# Side-chain chemistry between a helical minibinder and a Bacillota DNA ligase

A surface that mixes hydrophobic and charged groups poses a problem for a binder, which must cover the former without stripping water from the latter and leaving them unpartnered. The target, a DNA ligase from Bacillota (possibly a single domain of it), presented such a surface, with helical leucines, valines and methionines lying among lysines and carboxylates.

Target sequence: MFRGEKIVFTGKLDTLSRKQAQDLVSALGGKPQAAVTKDTTILVIGKATISLFQEDSRSLKMQKVEALQEEGQAISVLSEKAFLEQVSAHLNQVVGMMKVNGK

Starting 66-residue minibinder: MKKIASKKWKEYIKAIRISEFISYNAGYSKSLSKGEKEFRKFVIKDLEKASRYLDKLIELLDKLEQ

Backbone model:
């Protein structure tokens, strides 16, 4: 599913821990990254954590992605929900294929 | 909603990894032995459980957006 994709998570996920989300990406053939790079293909956004004294890391990663997109880099931005929906739909498709082919 | 146990999550991750390997090689499948057919049934069952768990997480996110 994520073969060839390099995926960054930013912000706080409501459903999965960062490690659980990264393990899921790895199992689906993708490469989880800690930072946005010129190789990044997907940014998954969680909720912002706003501090009166610090700019949160979600905002910084989004700014970097926006700058790279303006330079022509193809980066998809997904919500946490959209990420989970794509994975769930993929698993259902795989189950269907495995049942047909295993007869 | 109860947090998934670490052991159970690891089982889902293993099933997903195995299923990605099978999907990639689907065009090269040979006749399956009885043991291979039984193993595949276990993988399918764990994938179905993983999918249902993710659907419940999606429902939770929908409720938070309301």
């Amino acid at each position: 599913m994520f073969r060839g994709e390099k995926i960054v998570f930013t912000g706080k996920l409501d459903t999965l821990s960062r490690k659980q989300a990264q393990d899921l990406v790895s199992a689906l053939g993708g490469k989880p990254q800690a930072a946005v790079t010129k190789d990044t293909t997907i940014l998954v956004i969680g909720k912002a954590t706003i501090s009166l004294f610090q700019e949160d890391s979600r905002s910084l990663k989004m700014q970097k992605v926006e700058a790279l997109q303006e330079e022509g880099q193809a980066i998809s931005v997904l919500s946490e929900k959209a990420f989970l929906e794509q994975v769930s739909a993929h698993l259902n498709q795989v189950v269907g294929m495995m049942k047909v082919n295993g007869k | 909603m109860k947090k998934i146990a670490s052991k159970k999550w690891k089982e889902y991750i293993k099933a997903i990894r195995i299923s990605e390997f099978i999907s990639y090689n689907a065009g090269y499948s040979k006749s399956l032995s009885k043991g291979e057919k039984e193993f595949r049934k276990f993988v399918i069952k764990d994938l179905e459980k993983a999918s249902r768990y993710l659907d419940k997480l999606i429902e939770l996110l929908d409720k938070l957006e309301q």

All structures and effects on binding were computed by a predictive model, not measured. Each variant was made from the running best and compared with it. Mutations always refer to the binder, and residues of the ligase are marked as the target's.

## Helix 3 and the polar contacts

The variant p.Gly27Arg/p.Ser51Ala scored level with the starting design and was not kept. Binder position 27 had no stable target contact in either form. Ala51 still lay against target Leu91 but lacked the serine's hydrogen bonds to target Ser88 and Asn92, suggesting that these added little.

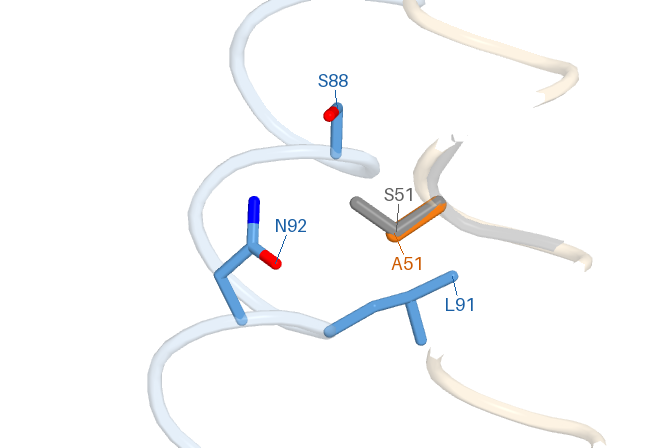
Close-up of p.Ser51Ala, with the old side chain in gray, the new one in orange, and target Ser88, Leu91 and Asn92 in blue. These views use one predicted model apiece and draw its polar contacts as dashes; the text goes by what most predictions agree on, which may be fewer bonds.

With p.Asp62Pro, the binder was predicted to bind more weakly, and the mutation was dropped. A salt bridge to target Lys81 gave way to a glancing contact, although binder Glu65 now reached target Lys47. Both the lost charge pair and proline's poor fit in a helix may have contributed.

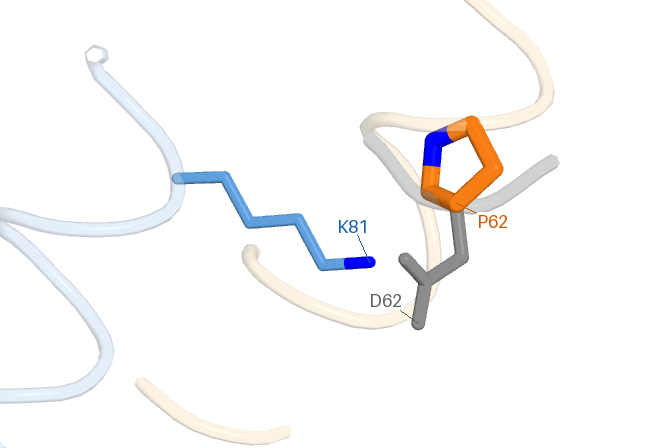
The mutation p.Asp62Pro beside target Lys81.

The variant p.Leu57Phe scored below the running best. Phenylalanine met target Thr15 and Leu16 just as leucine had, and hydrogen bonds appeared elsewhere to target Gln20 and Met98. The contacts therefore did not explain the decline, though a rigid ring may have fitted less comfortably.

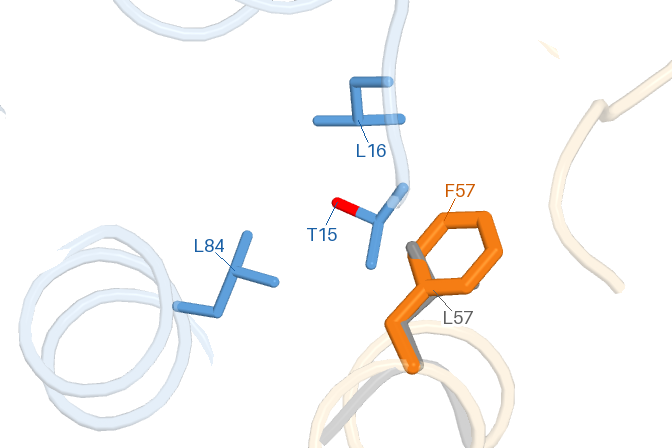
The mutation p.Leu57Phe with target Thr15, Leu16 and Leu84.

In helix 1, p.Tyr24Arg was predicted to be tolerated but brought no gain. Tyrosine had rested against target Arg3, whereas arginine placed a like charge near it, and binder Arg40 lost touch with target Met98. Solvent may have screened the repulsion.

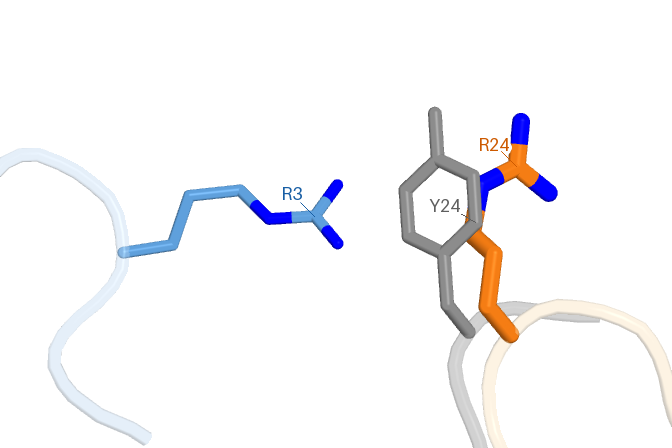
The mutation p.Tyr24Arg next to target Arg3.

The mutation p.Glu48Ser was predicted to be harmless, leaving the starting design as the running best. Serine gave up the salt bridge to target Lys99 and most of the contact with target Val95. Binder Leu47 gained contact with target Leu91 and Val94, which may have offset these losses and others at binder Trp9 and Ser51.

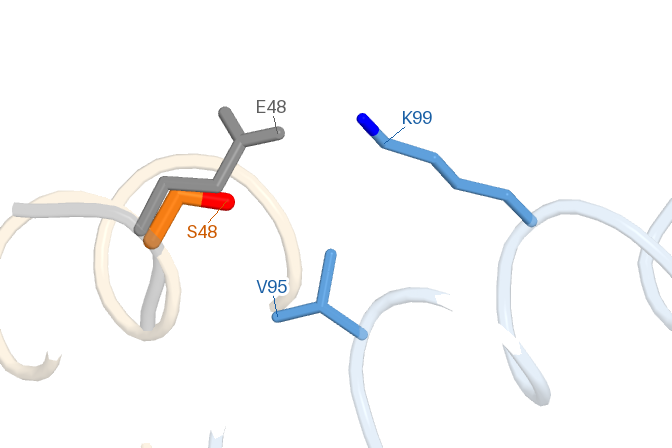
The mutation p.Glu48Ser with target Val95 and Lys99.

The variant p.Leu61Ile scored above the starting design and became the running best. Isoleucine kept the contacts with target Thr15, Glu80 and Lys81 but no longer touched target Asp14. Withdrawing a nonpolar group from that carboxylate may have helped, as may the different branching of the side chain.

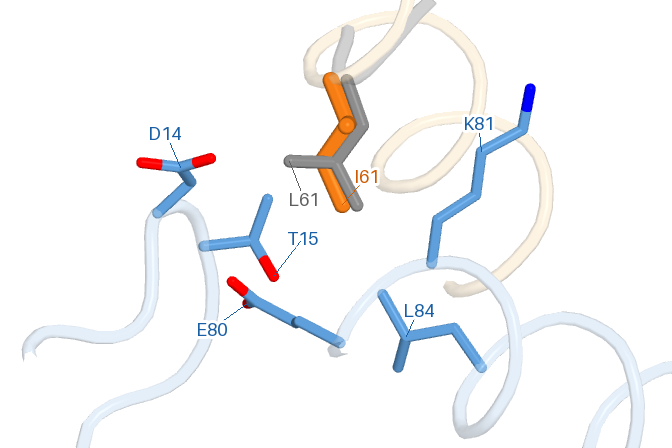
The mutation p.Leu61Ile among target Asp14, Thr15, Glu80, Lys81 and Leu84.

## The target's C-terminal helix

Together, p.Ser6Glu/p.Arg40Tyr/p.Ser51Lys were predicted to be tolerated and were not retained. Binder position 6 stayed out of steady contact, and Tyr40 took over the arginine's place against target Met98. Lys51 lay along target Leu91 and Asn92 without the serine's hydrogen bonds, again suggesting that they were dispensable.

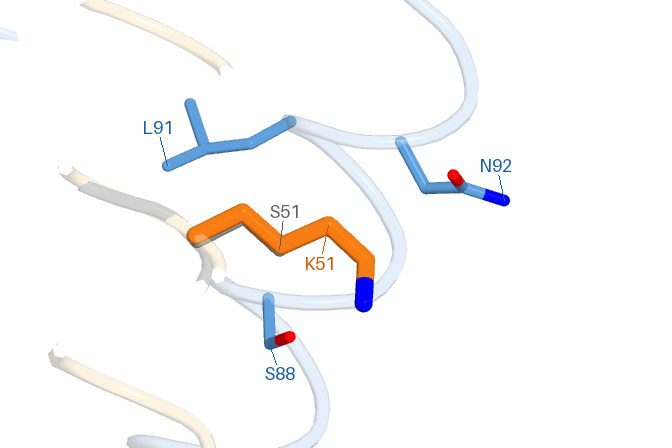
The mutation p.Ser51Lys with target Ser88, Leu91 and Asn92.

On its own, p.Arg40Tyr scored about the same as the running best and was set aside. Either side chain covered target Met98, so the positive charge appeared unnecessary.

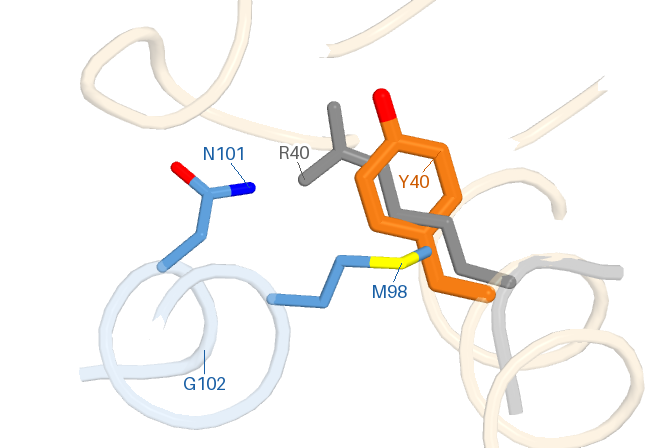
The mutation p.Arg40Tyr with target Met98, Asn101 and Gly102.

The pair p.Ser19Gly/p.Ala26Pro was predicted to be advantageous and was carried forward. Gly19, like serine, only grazed target Val94 and Met98, while Pro26 lost alanine's faint contact with target Asn101. Elsewhere, binder Ile22 met target Met97, binder Arg40 hydrogen-bonded to the backbone of target Met98, and binder Trp9 left target Leu16 and hydrogen-bonded to target Asp23. The helices may have settled differently, but neither mutation could be credited alone.

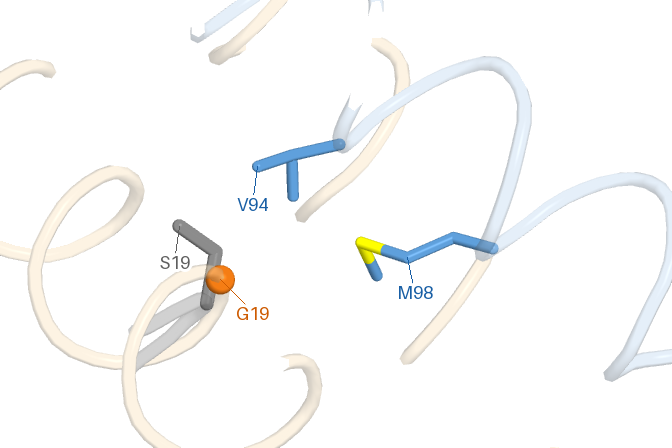
The mutation p.Ser19Gly near target Val94 and Met98.

## Contacts across the helical bundle

The variant p.Arg17Pro/p.Ser29Ile/p.Leu57Pro scored far below the running best. The original residues had touched target Ala27, Asn101 and the Thr15–Leu16 pair, respectively, but the mutated binder could not be placed reliably. Proline lacks the amide hydrogen that a helix needs, so disruption of helices 1 and 3 was a plausible cause, although no mutation was isolated.

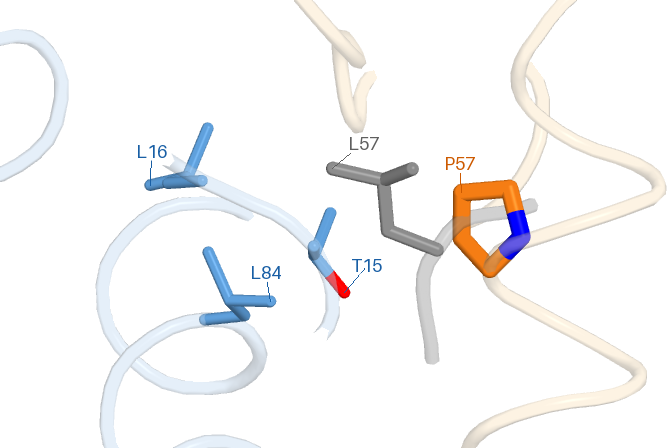
The mutation p.Leu57Pro with target Thr15, Leu16 and Leu84.

The mutation p.Ile44Glu was predicted to be neutral and was not adopted. Isoleucine had lain against target Met98 and Lys99, whereas glutamate touched target Val95 and Lys99 and formed a salt bridge with the lysine. The charge pair may have compensated for the lost methionine contact.

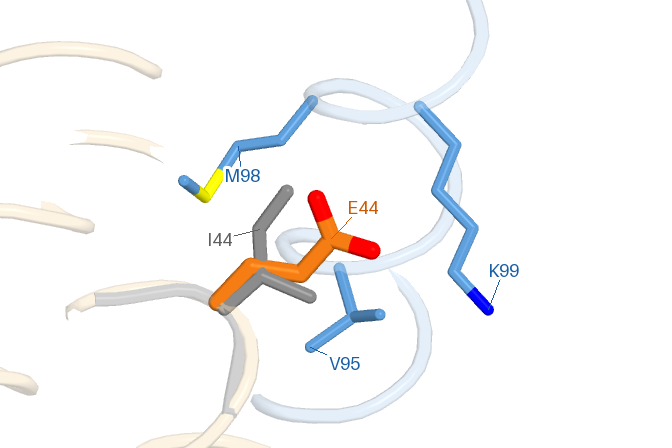
The mutation p.Ile44Glu with target Val95, Met98 and Lys99.

A binder carrying p.Ile44Met/p.Leu47Phe was predicted to bind more weakly. Met44 exchanged target Lys99 for Val95, and Phe47 extended beyond target Val95 to Leu91 and Val94. Among other shifts, binder Trp9 lost its hydrogen bond to target Asp23 and its contact with target Leu24, while binder Ile22 left target Met97. Added bulk may have unsettled these contacts, but the two mutations were not tested separately.

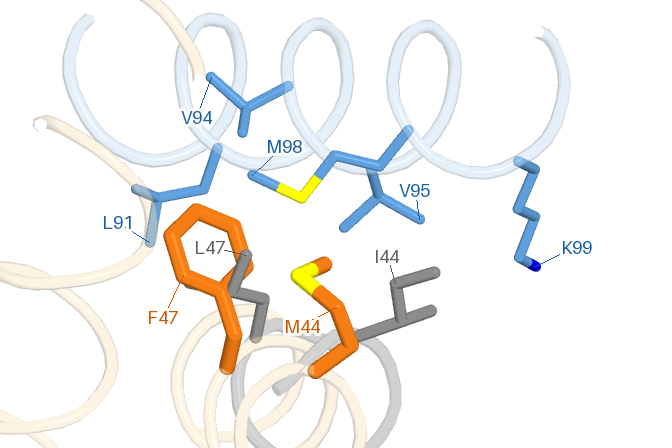
The mutations p.Ile44Met/p.Leu47Phe with target Leu91, Val94, Val95, Met98 and Lys99.

## The acidic edge and helix 1

The variant p.Asp62Glu scored on a par with the running best, which stayed in place. The longer side chain preserved the salt bridge to target Lys81 and also leaned against that lysine, but it approached the like charge of target Glu85. These effects may have cancelled.

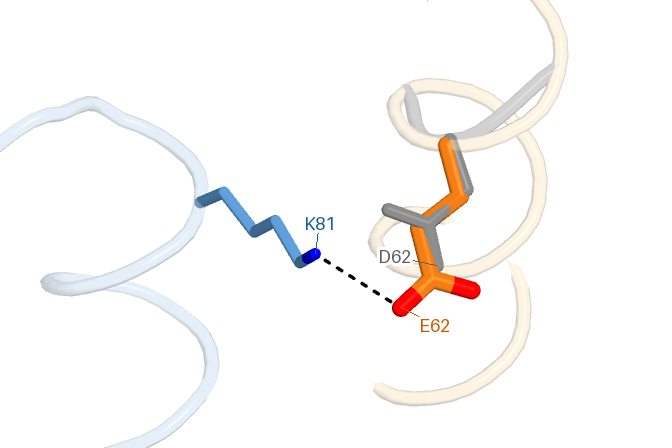
The mutation p.Asp62Glu beside target Lys81.

The mutation p.Trp9Tyr was predicted to be harmless and was not kept. Tryptophan had touched target Gln20 and Leu24 and hydrogen-bonded to target Asp23. Tyrosine engaged only target Gln20, including a hydrogen bond to its backbone, and binder Leu60 lost contact with target Thr15. A smaller aromatic donor apparently sufficed.

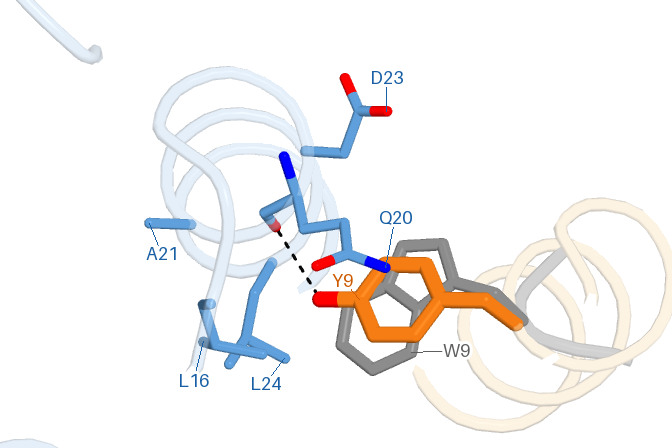
The mutation p.Trp9Tyr with target Leu16, Gln20, Asp23 and Leu24.

The combination p.Ile44Leu/p.Ile58Leu/p.Ile61Glu was predicted to be damaging. Leu44 added target Val95 to its contacts, but Leu58 lost target Lys81 and Leu84, keeping only Glu85. Binder Glu61 brought a carboxylate close to target Asp14 and Glu80, and binder Arg40 parted from target Met98. Charge repulsion and thinner packing were both plausible causes.

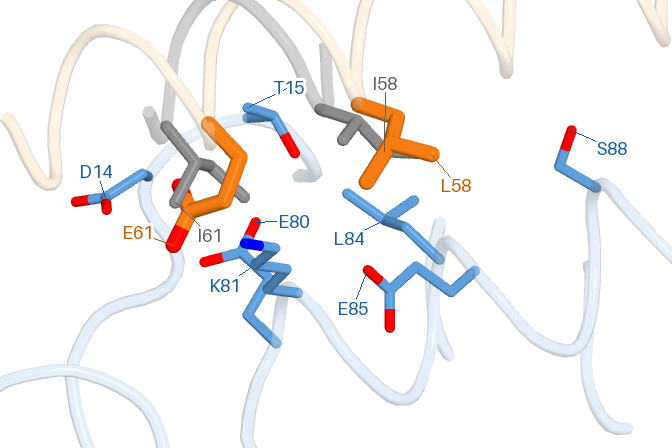
The mutations p.Ile58Leu/p.Ile61Glu with target Asp14, Glu80, Lys81, Leu84 and Glu85.

For p.Glu20Asp/p.Leu64Ile, predicted binding was essentially unchanged, as was the running best. Asp20 retained the hydrogen bonds to target His90 and the backbone of target Met1, along with the contact with target Leu28. Ile64 met target Asp14 as leucine had, so both mutations seemed to preserve the relevant chemistry.

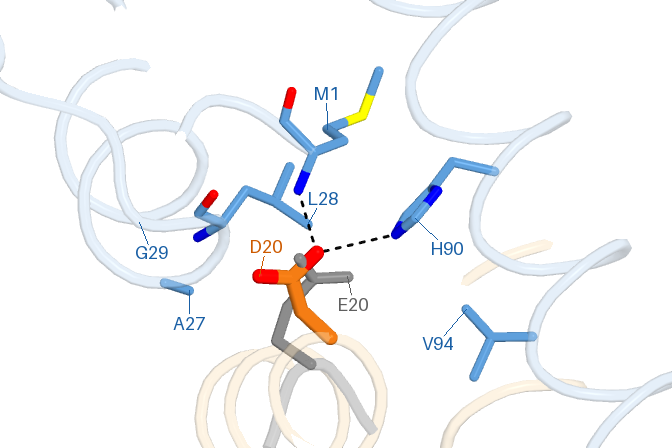
The mutation p.Glu20Asp with target Met1, Leu28 and His90.

## The surface around target Val95 and Met98

The mutation p.Leu47Glu was predicted to be severely harmful. Leucine had covered target Val95, whereas glutamate merely brushed target Met98. The whole binder shifted, gaining some contacts further along helix 3 while its Ile22 and Val43 lost target Met97 and Met98, respectively. The cost of burying an unpartnered charge against a hydrophobic surface probably drove the displacement.

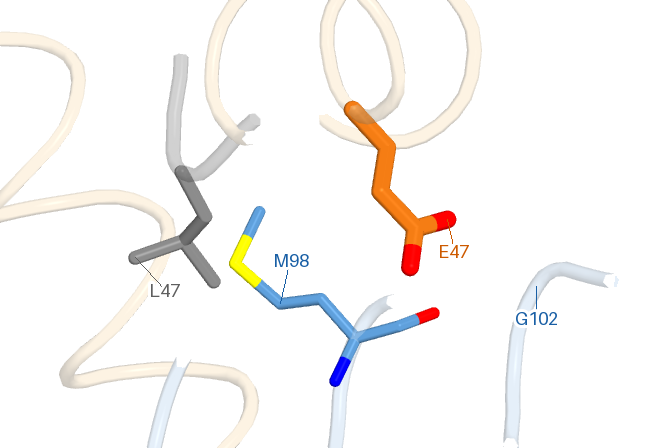
The mutation p.Leu47Glu near target Met98 and Gly102, with the old binder superimposed on the new pose.

The variant p.Met1Ser/p.Ser29Leu/p.Arg40Tyr was predicted to bind more tightly and became the running best. Binder position 1 made no lasting contact before or after. Leu29 kept the serine's contact with target Asn101 and added target Met98, which binder Ile22 ceased to touch. Tyr40 stayed against that methionine but lost the arginine's hydrogen bond to its backbone and the contact with target Gly102. Because p.Arg40Tyr alone had been neutral in an earlier background, hydrophobic cover from Leu29 was a reasonable but unproven explanation.

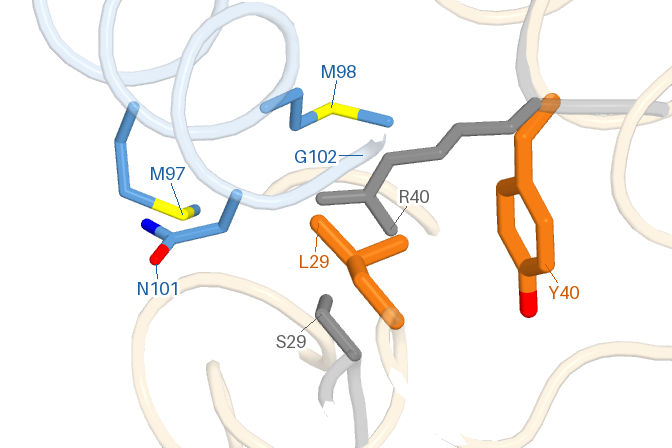
The mutations p.Ser29Leu/p.Arg40Tyr with target Met97, Met98, Asn101 and Gly102.

The variant p.Ile22Ala/p.Leu60Glu/p.Glu65Lys scored level with the running best and was not retained. Ala22 touched target Met98 instead of Met97, which binder Leu29 now reached, perhaps in compensation. Glu60 kept little of the leucine's contact with target Thr15, and Lys65 lost a marginal contact with target Lys47, suggesting that both positions were peripheral.

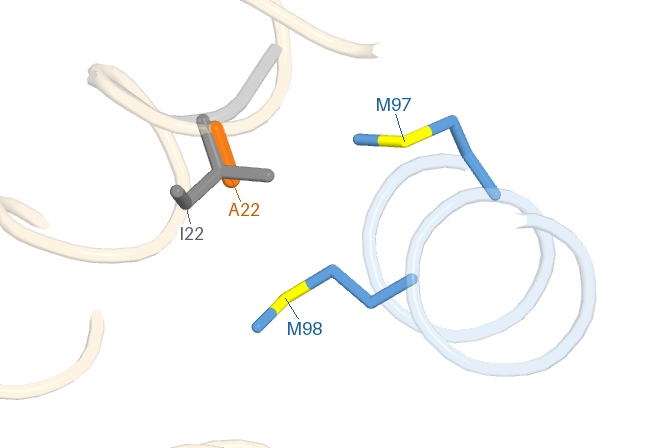
The mutation p.Ile22Ala beside target Met97 and Met98.

## The interface as a whole

The best design overall carried p.Met1Ser/p.Ser19Gly/p.Ala26Pro/p.Ser29Leu/p.Arg40Tyr/p.Leu61Ile. It scored far above the starting design, and its interface was predicted with confidence.

Final sequence: SKKIASKKWKEYIKAIRIGEFISYNPGYLKSLSKGEKEFYKFVIKDLEKASRYLDKLIELIDKLEQ

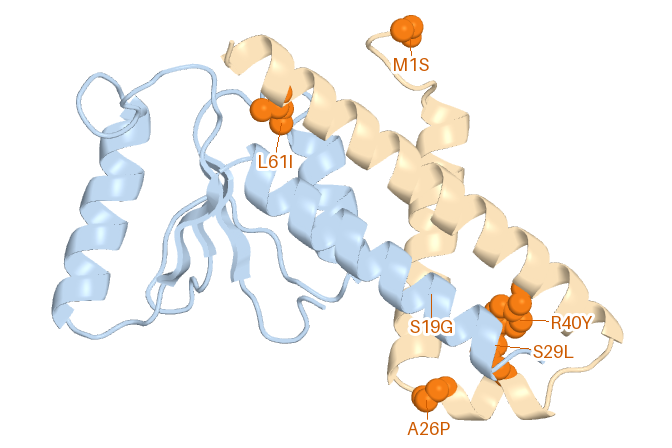
The final complex, with the target in pale blue, the binder in pale orange and side chains that differ from the start as orange spheres.

The predictions favored an aliphatic face on binder helix 3, with Leu47 against target Val95, Leu57 against target Thr15 and Leu16, and Ile58 and Ile61 around target Lys81. Isoleucine was preferred to leucine at position 61. The favored design also surrounded target Met98 with binder Leu29, Tyr40, Val43 and Ile44, and included the Gly19 and Pro26 pair, which seemed to act indirectly. Binder Ile13, Ile16 and Leu54 completed the hydrophobic face but were never varied.

Around this face, the predictions accepted either tryptophan or tyrosine at binder position 9, and either acidic residue at positions 20 and 62, facing target His90 and Lys81, respectively. Binder positions 24, 48 and 51 were permissive, and position 44 accepted glutamate, which could pair with target Lys99.

The predictions most clearly disfavored a carboxylate at binder position 47, phenylalanine at 57 and proline at 62. Variants with several mutations also argued against prolines at 17 and 57, extra bulk at 47, and an acid at 61 beside target Asp14 and Glu80.